Engineer: The target is an ANTAR domain-containing protein from Vibrionaceae. Its site spans helices and loops, with acidic, basic and aromatic side chains, and our design is a 63-residue minibinder with two helices.

Target sequence: MSISTLSISKISVISADERTCSQIQKATERMGICCHISDHIDDKPTDLLLIDVQHYFADIAVQKPIRQSMPVVGLLAHGSPTEIERAISMGAMSVVGKPIHQVGLYSAFHMALKLSQQHSALHQELDTLRTRHKLRPIVIEAVIKVMETHKLTEQKAYEVLRQYSMHRNLPVEQICLELSQGNMSYERLRSQG

Starting binder: GKAERRAELQARYDALLAEQHRLDREYFGQNPNPELHSPEQKARKEAVKQQQRAVIRQLDALD

In silico complex, binder last:
């Protein structure tokens, strides 16, 4: 089984340290990874960013952390607690120190890919919960209107919405949103008996 | 000796790298688009880069 399921084919390195960049190029060449070195972010597609914490771009990234969907690795000059904190603040998922060698670089890349995937999954779940919470007032309003329109108890009105949600294969929150927007009629909802 | 020379070259390299970081903060602080940096700014960064390469060659020669 190849490690290619977590493979990186292209990386971007942001560092002015030419000696370290040469070491990175040699190590990534042995790993079959294309390495693009720059002193700024450009539009070139990349699977991973390797950012020197002493570089100016790290100053920007600390103020505007890089999105969790992009794996980021921090390049440390000295490994101090201050450098590690800067790496974390800019959104790095792992770090690598000088001098560069293949095993350390591979470990850092693998860790960053896995943590980036975990963070993306958590953010998606959080967004789902936040949306559900924001829609609670709309669900309450819809239940009240179904109660009024069809002369139902609260429990029966909610069950009407639930059954329609299952029929449409949409979350109840979405059904209630469509009702609130006027995209569907409360009168057309039918009680199950 | 060789160890003293290596330490001297390493210190010189570290100073050049610090100068690159200083120039980047100054130039990108003024304009984030490097294509809009002046020819003088670009030449200064390149000059420091060439000095870095010269020190790297001297360090390599000590092996």

Analyst: Every structure and binding change here is computed, with none measured in the lab. I'll label target residues as such; the others are the binder's.

Engineer: Tell me what D24->W does to affinity for the target.

Analyst: It lowers predicted affinity. On the first helix, D24 sits near the like charge of target D39. Tryptophan rests against target D39, H55 and F57 and hydrogen-bonds to that histidine, but R25 trades its links to target Q54, Y56 and D59 for contact with target F57. The bulky ring may disturb its neighbors.

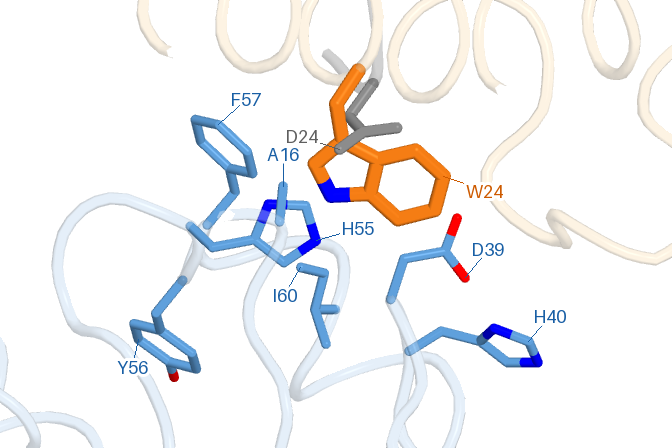
D24->W near target D39, H55 and F57, with the old side chain gray, the new one orange and target residues blue. These views use one predicted model apiece and draw its polar contacts as dashes; the description keeps to bonds found in a majority of the models.

Engineer: If Y13->F and R53->K were the only differences from the starting design, would binding stay the same?

Analyst: No, it is predicted to fall sharply. Y13, on the first helix, hydrogen-bonds to target D17 and the backbone of target E18 and R19, while R53, on the second, forms a salt bridge with target E18. The variant has no reliable placement. Losing the tyrosine hydroxyl is a plausible cause, but neither substitution is isolated.

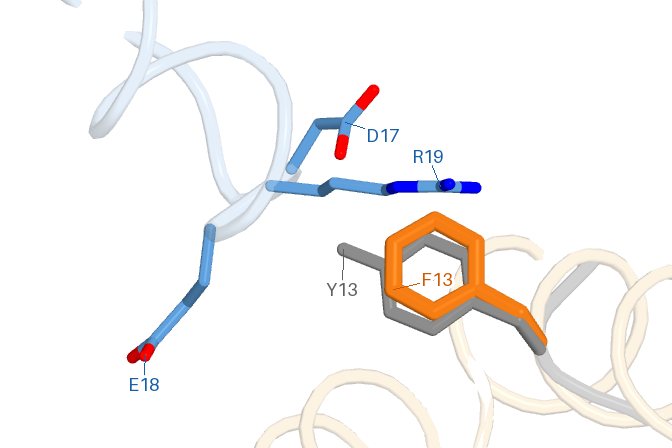
Y13->F overlaid on the earlier pose, beside target D17, E18 and R19.

Engineer: Does the F28->R variant bind more tightly than the best design so far?

Analyst: No, modelled binding is weaker. The first helix's F28 lies against target H40 and Y56. Arginine instead reaches target D59 and the backbone of target D39, the binder shifts, and R25 loses contacts. This patch seems to prefer a ring.

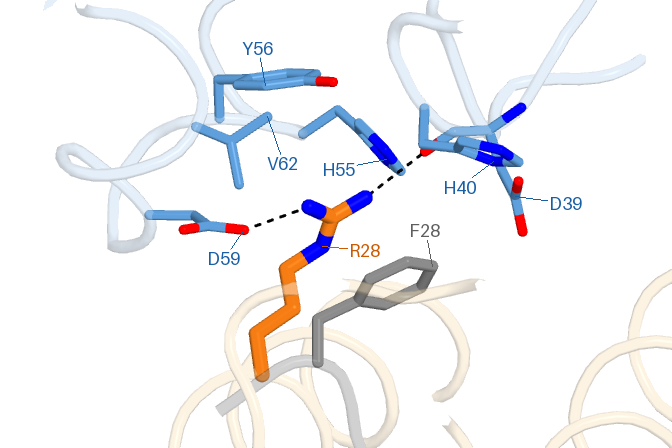
F28->R among target D39, H40, Y56 and D59.

Engineer: What do Y13->S and R53->K do to affinity?

Analyst: They greatly lower it in the prediction, leaving no trustworthy pose. Serine has a hydroxyl but is probably too short to replace tyrosine against target D17 and R19. Again, R53->K could contribute.

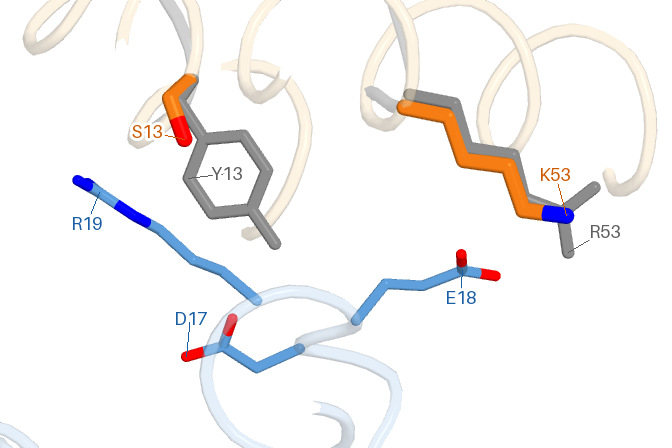
Y13->S and R53->K overlaid on the earlier pose, near target D17, E18 and R19.

Engineer: With only D24->E and P34->R, would binding remain the same?

Analyst: No, it is expected to decrease. Glutamate reaches target H55 but keeps a negative charge near target D39. In the binder's loop, arginine retains proline's contact with target H40 and adds a hydrogen bond to the backbone of target D39. R25 loses its bonds to target Q54 and D59, though the cause of the decline is unresolved.

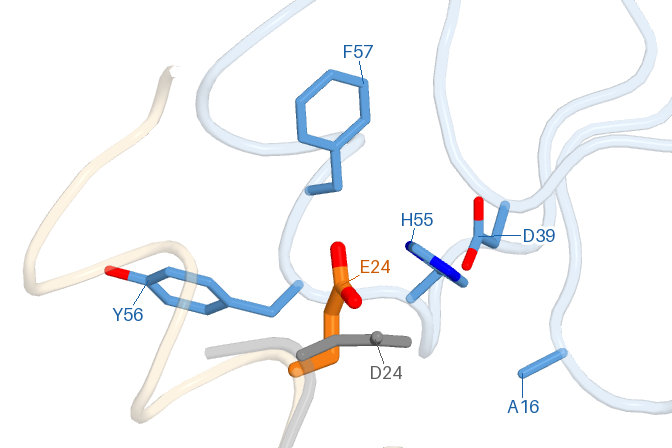
D24->E near target D39 and H55.

Engineer: Does the K45->Q variant bind more tightly?

Analyst: No, predicted binding is far weaker. K45, on the second helix, forms a salt bridge with target D39. Neutral glutamine cannot, and the binder's placement becomes uncertain, suggesting that this charge pair is an anchor.

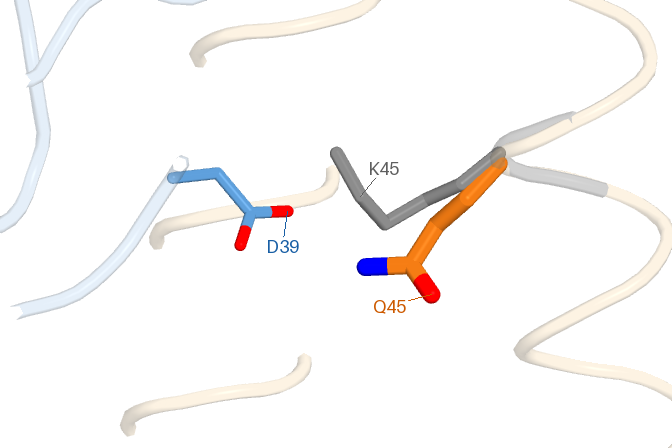
K45->Q overlaid on the earlier pose, beside target D39.

Engineer: Tell me what D24->E with R25->S does to affinity.

Analyst: It lowers computed affinity, so the starting design stays. Glutamate gains a hydrogen bond to target H55. Serine still touches target Y56 but gives up arginine's salt bridge to target D59 and hydrogen bond to the backbone of target Q54. Either substitution could be responsible.

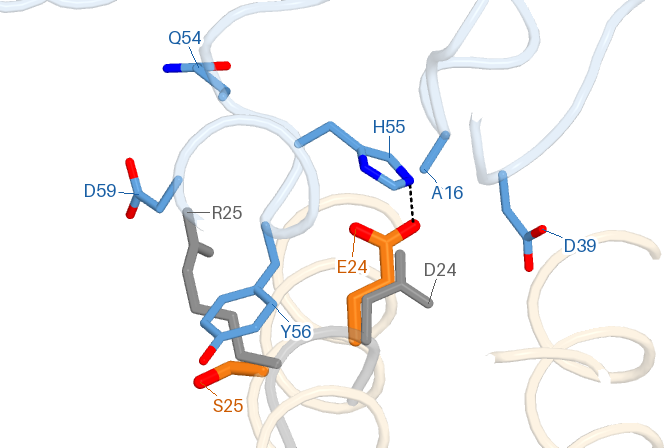
D24->E and R25->S near target Q54, H55, Y56 and D59.

Engineer: If F28->Y and I56->T were the only differences, would binding hold steady?

Analyst: No, it is predicted to increase, and both carry forward. Tyrosine keeps a ring against target H40 and Y56, though a backbone hydrogen bond goes. On the second helix, the smaller threonine leaves target E18 but stays against target R19. That arginine loses its hydrogen bond with Q10 and gains contact with L59 and a salt bridge with D60. K49 moves from target E18 to pair with target D39, and Q52 releases target A16. Better charge pairing may explain the gain, but neither substitution can take sole credit.

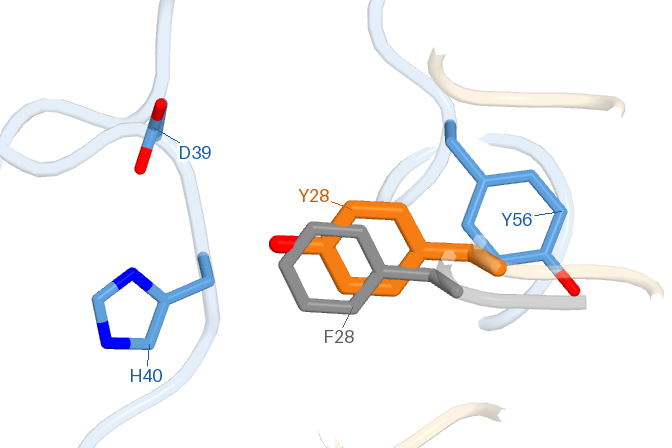
F28->Y beside target D39, H40 and Y56.

Engineer: Does adding Q20->K give tighter binding than this new best design?

Analyst: No, modelled binding is essentially unchanged, so glutamine stays. Q20, on the first helix, only grazes target A16. Lysine bonds to that residue's backbone and pairs with target E18, but P34 leaves target H40 and K49 loses its bridge to target D39. The gains and losses may cancel.

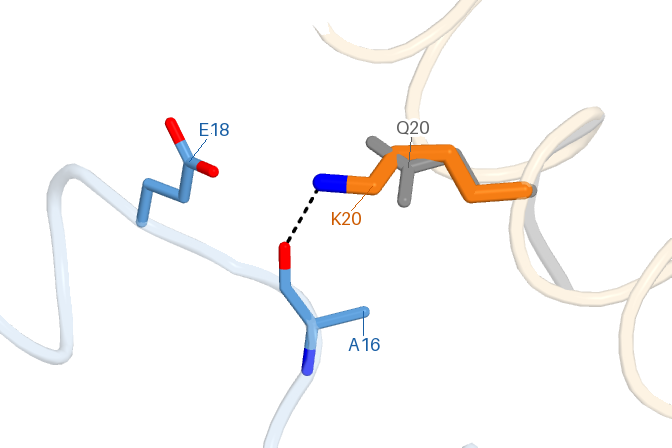
Q20->K near target A16 and E18.

Engineer: What do Y13->F and D60->F do to affinity?

Analyst: They lower predicted affinity steeply, with no dependable pose. Phenylalanine supplies neither Y13's hydroxyl for target D17 nor D60's charge for target R19, and either loss could matter.

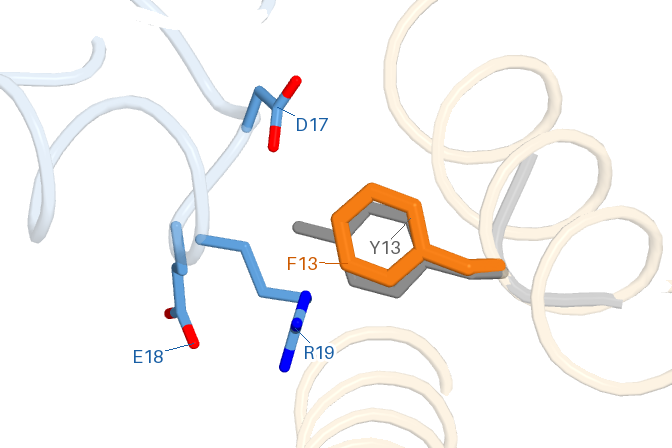
Y13->F superimposed on the earlier pose, with target D17, E18 and R19.

Engineer: Would binding stay the same with Y13->F and D60->E instead?

Analyst: No, a large drop is predicted, and placement is again uncertain. Glutamate preserves the charge that pairs with target R19, so suspicion falls on the missing hydroxyl, although Y13 has not been changed alone.

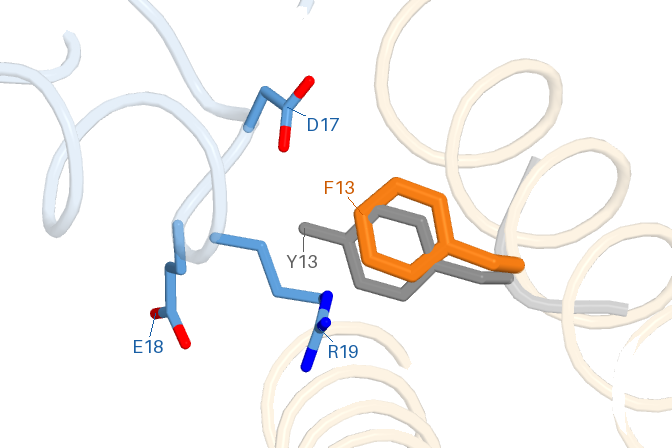
Y13->F laid onto the earlier pose, facing target D17, E18 and R19.

Engineer: Does the variant with T56->I and L59->I bind more tightly?

Analyst: No, computed binding is weaker. Isoleucine at 56 touches target R19 as threonine does, but at 59 it hardly reaches the arginine that leucine rests against. Branching nearer the backbone may fit poorly there, though this round doesn't separate the substitutions.

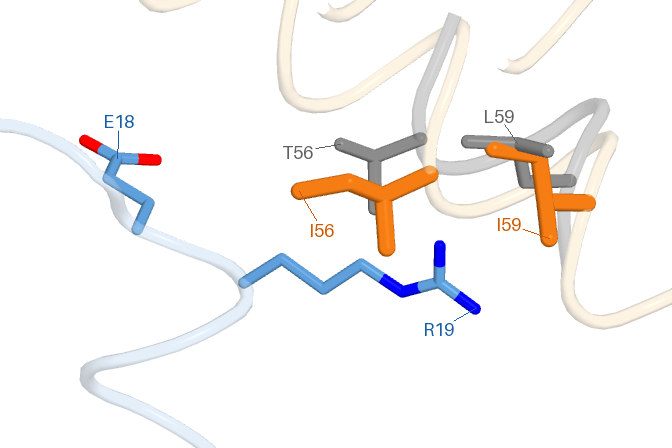
T56->I and L59->I beside target E18 and R19.

Engineer: Tell me what D24->N does to affinity.

Analyst: It leaves predicted affinity about the same and isn't kept. Aspartate skims target H55 and Y56, while neutral asparagine skims target A16 and H55. Q20 and Q52 gain contact with target A16, and K49 with target E18. R25 lets go of target Q54, Y56 and D59, so those links appear replaceable.

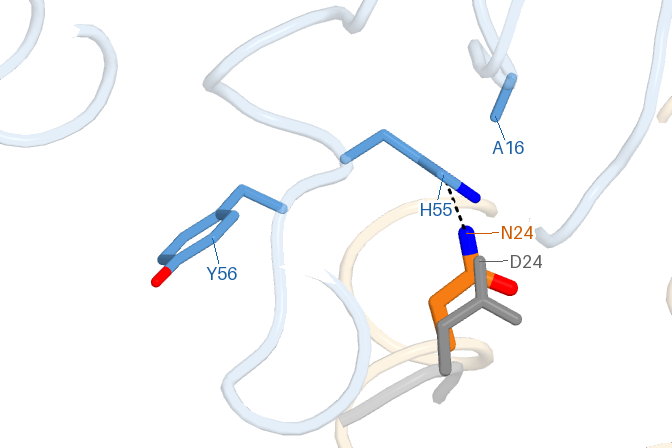
D24->N near target A16, H55 and Y56.

Engineer: If Q20->A were the only difference from the best design so far, would binding remain the same?

Analyst: No, it is expected to increase, and alanine carries forward. Like glutamine, it only brushes target A16. However, Q52 now hydrogen-bonds to that residue's backbone, and both K49 and Q52 settle against target E18. The smaller side chain may give them room.

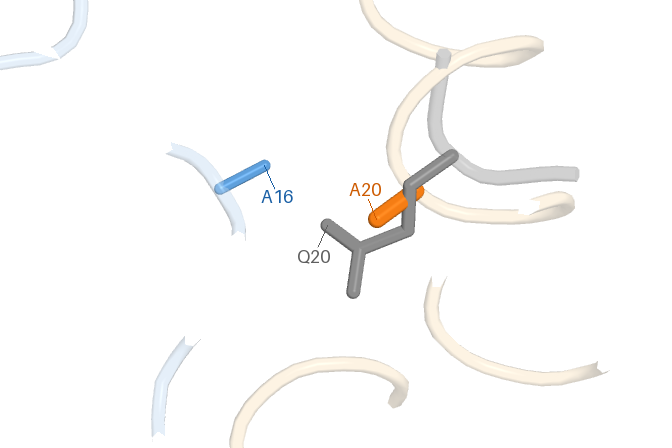
Q20->A beside target A16.

Engineer: Does L17->H make that design bind more tightly?

Analyst: No, predicted binding is much weaker. On the first helix, L17 lies against target D17. The histidine variant has no reliable pose to explain the drop, but a flat, polar ring may fit badly in leucine's space.

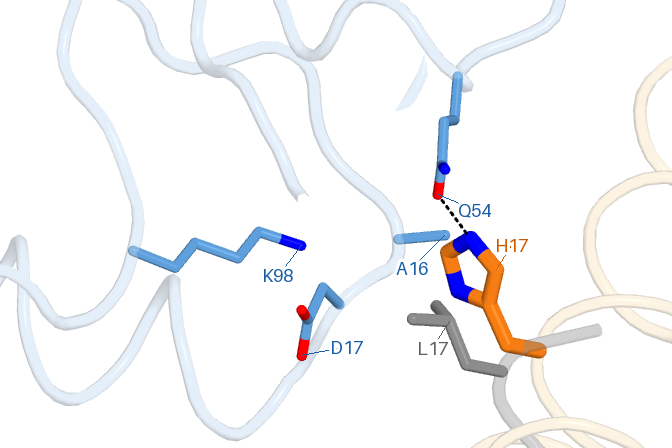
L17->H near target A16, D17, Q54 and K98.

Engineer: What do L17->A and L59->M do to affinity?

Analyst: They sharply reduce modelled affinity and leave the pose in doubt. Alanine is probably too short to reach target D17 as leucine does, and flexible methionine may alter the fit against target R19. Their effects can't be separated.

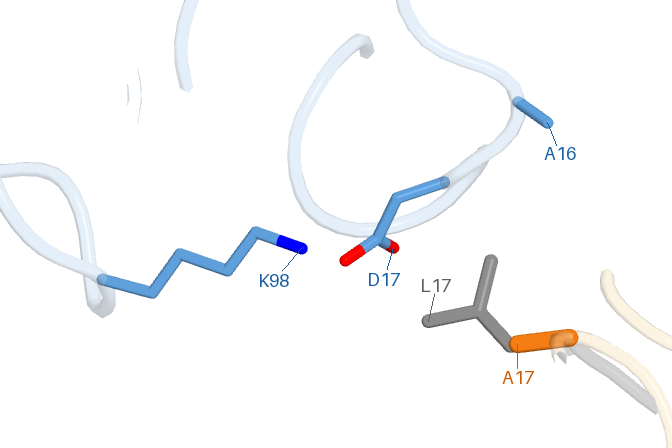
L17->A overlaid on the earlier pose, near target A16, D17 and K98.

Engineer: Which design is best overall?

Analyst: The one carrying Q20->A, F28->Y and I56->T. It is predicted to bind far better than the start, with a confidently modelled interface.

Final binder: GKAERRAELQARYDALLAEAHRLDREYYGQNPNPELHSPEQKARKEAVKQQQRAVTRQLDALD

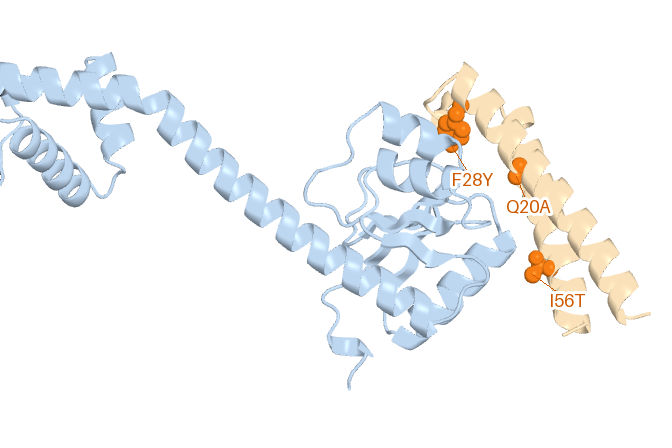
The final complex, with the target pale blue, the binder pale orange and side chains that differ from the start as orange spheres.

Engineer: So what does this target want from a binder?

Analyst: The predictions favor a positive charge at 45 for target D39, leucine at 17 against target D17, an aromatic ring at 28 against target Y56, and a small residue at 20. Paired substitutions also support tyrosine at 13, hydrogen-bonding to target D17 and the adjoining backbone. In the best model, R53 pairs with target E18, while T56, L59, D60 and D63 surround target R19 with packing and negative charge.

They disfavor neutral glutamine at 45, histidine at 17, arginine at 28, bulky tryptophan at 24, and every variant that replaces Y13. Extra contacts at one position don't ensure better predicted binding when others are lost.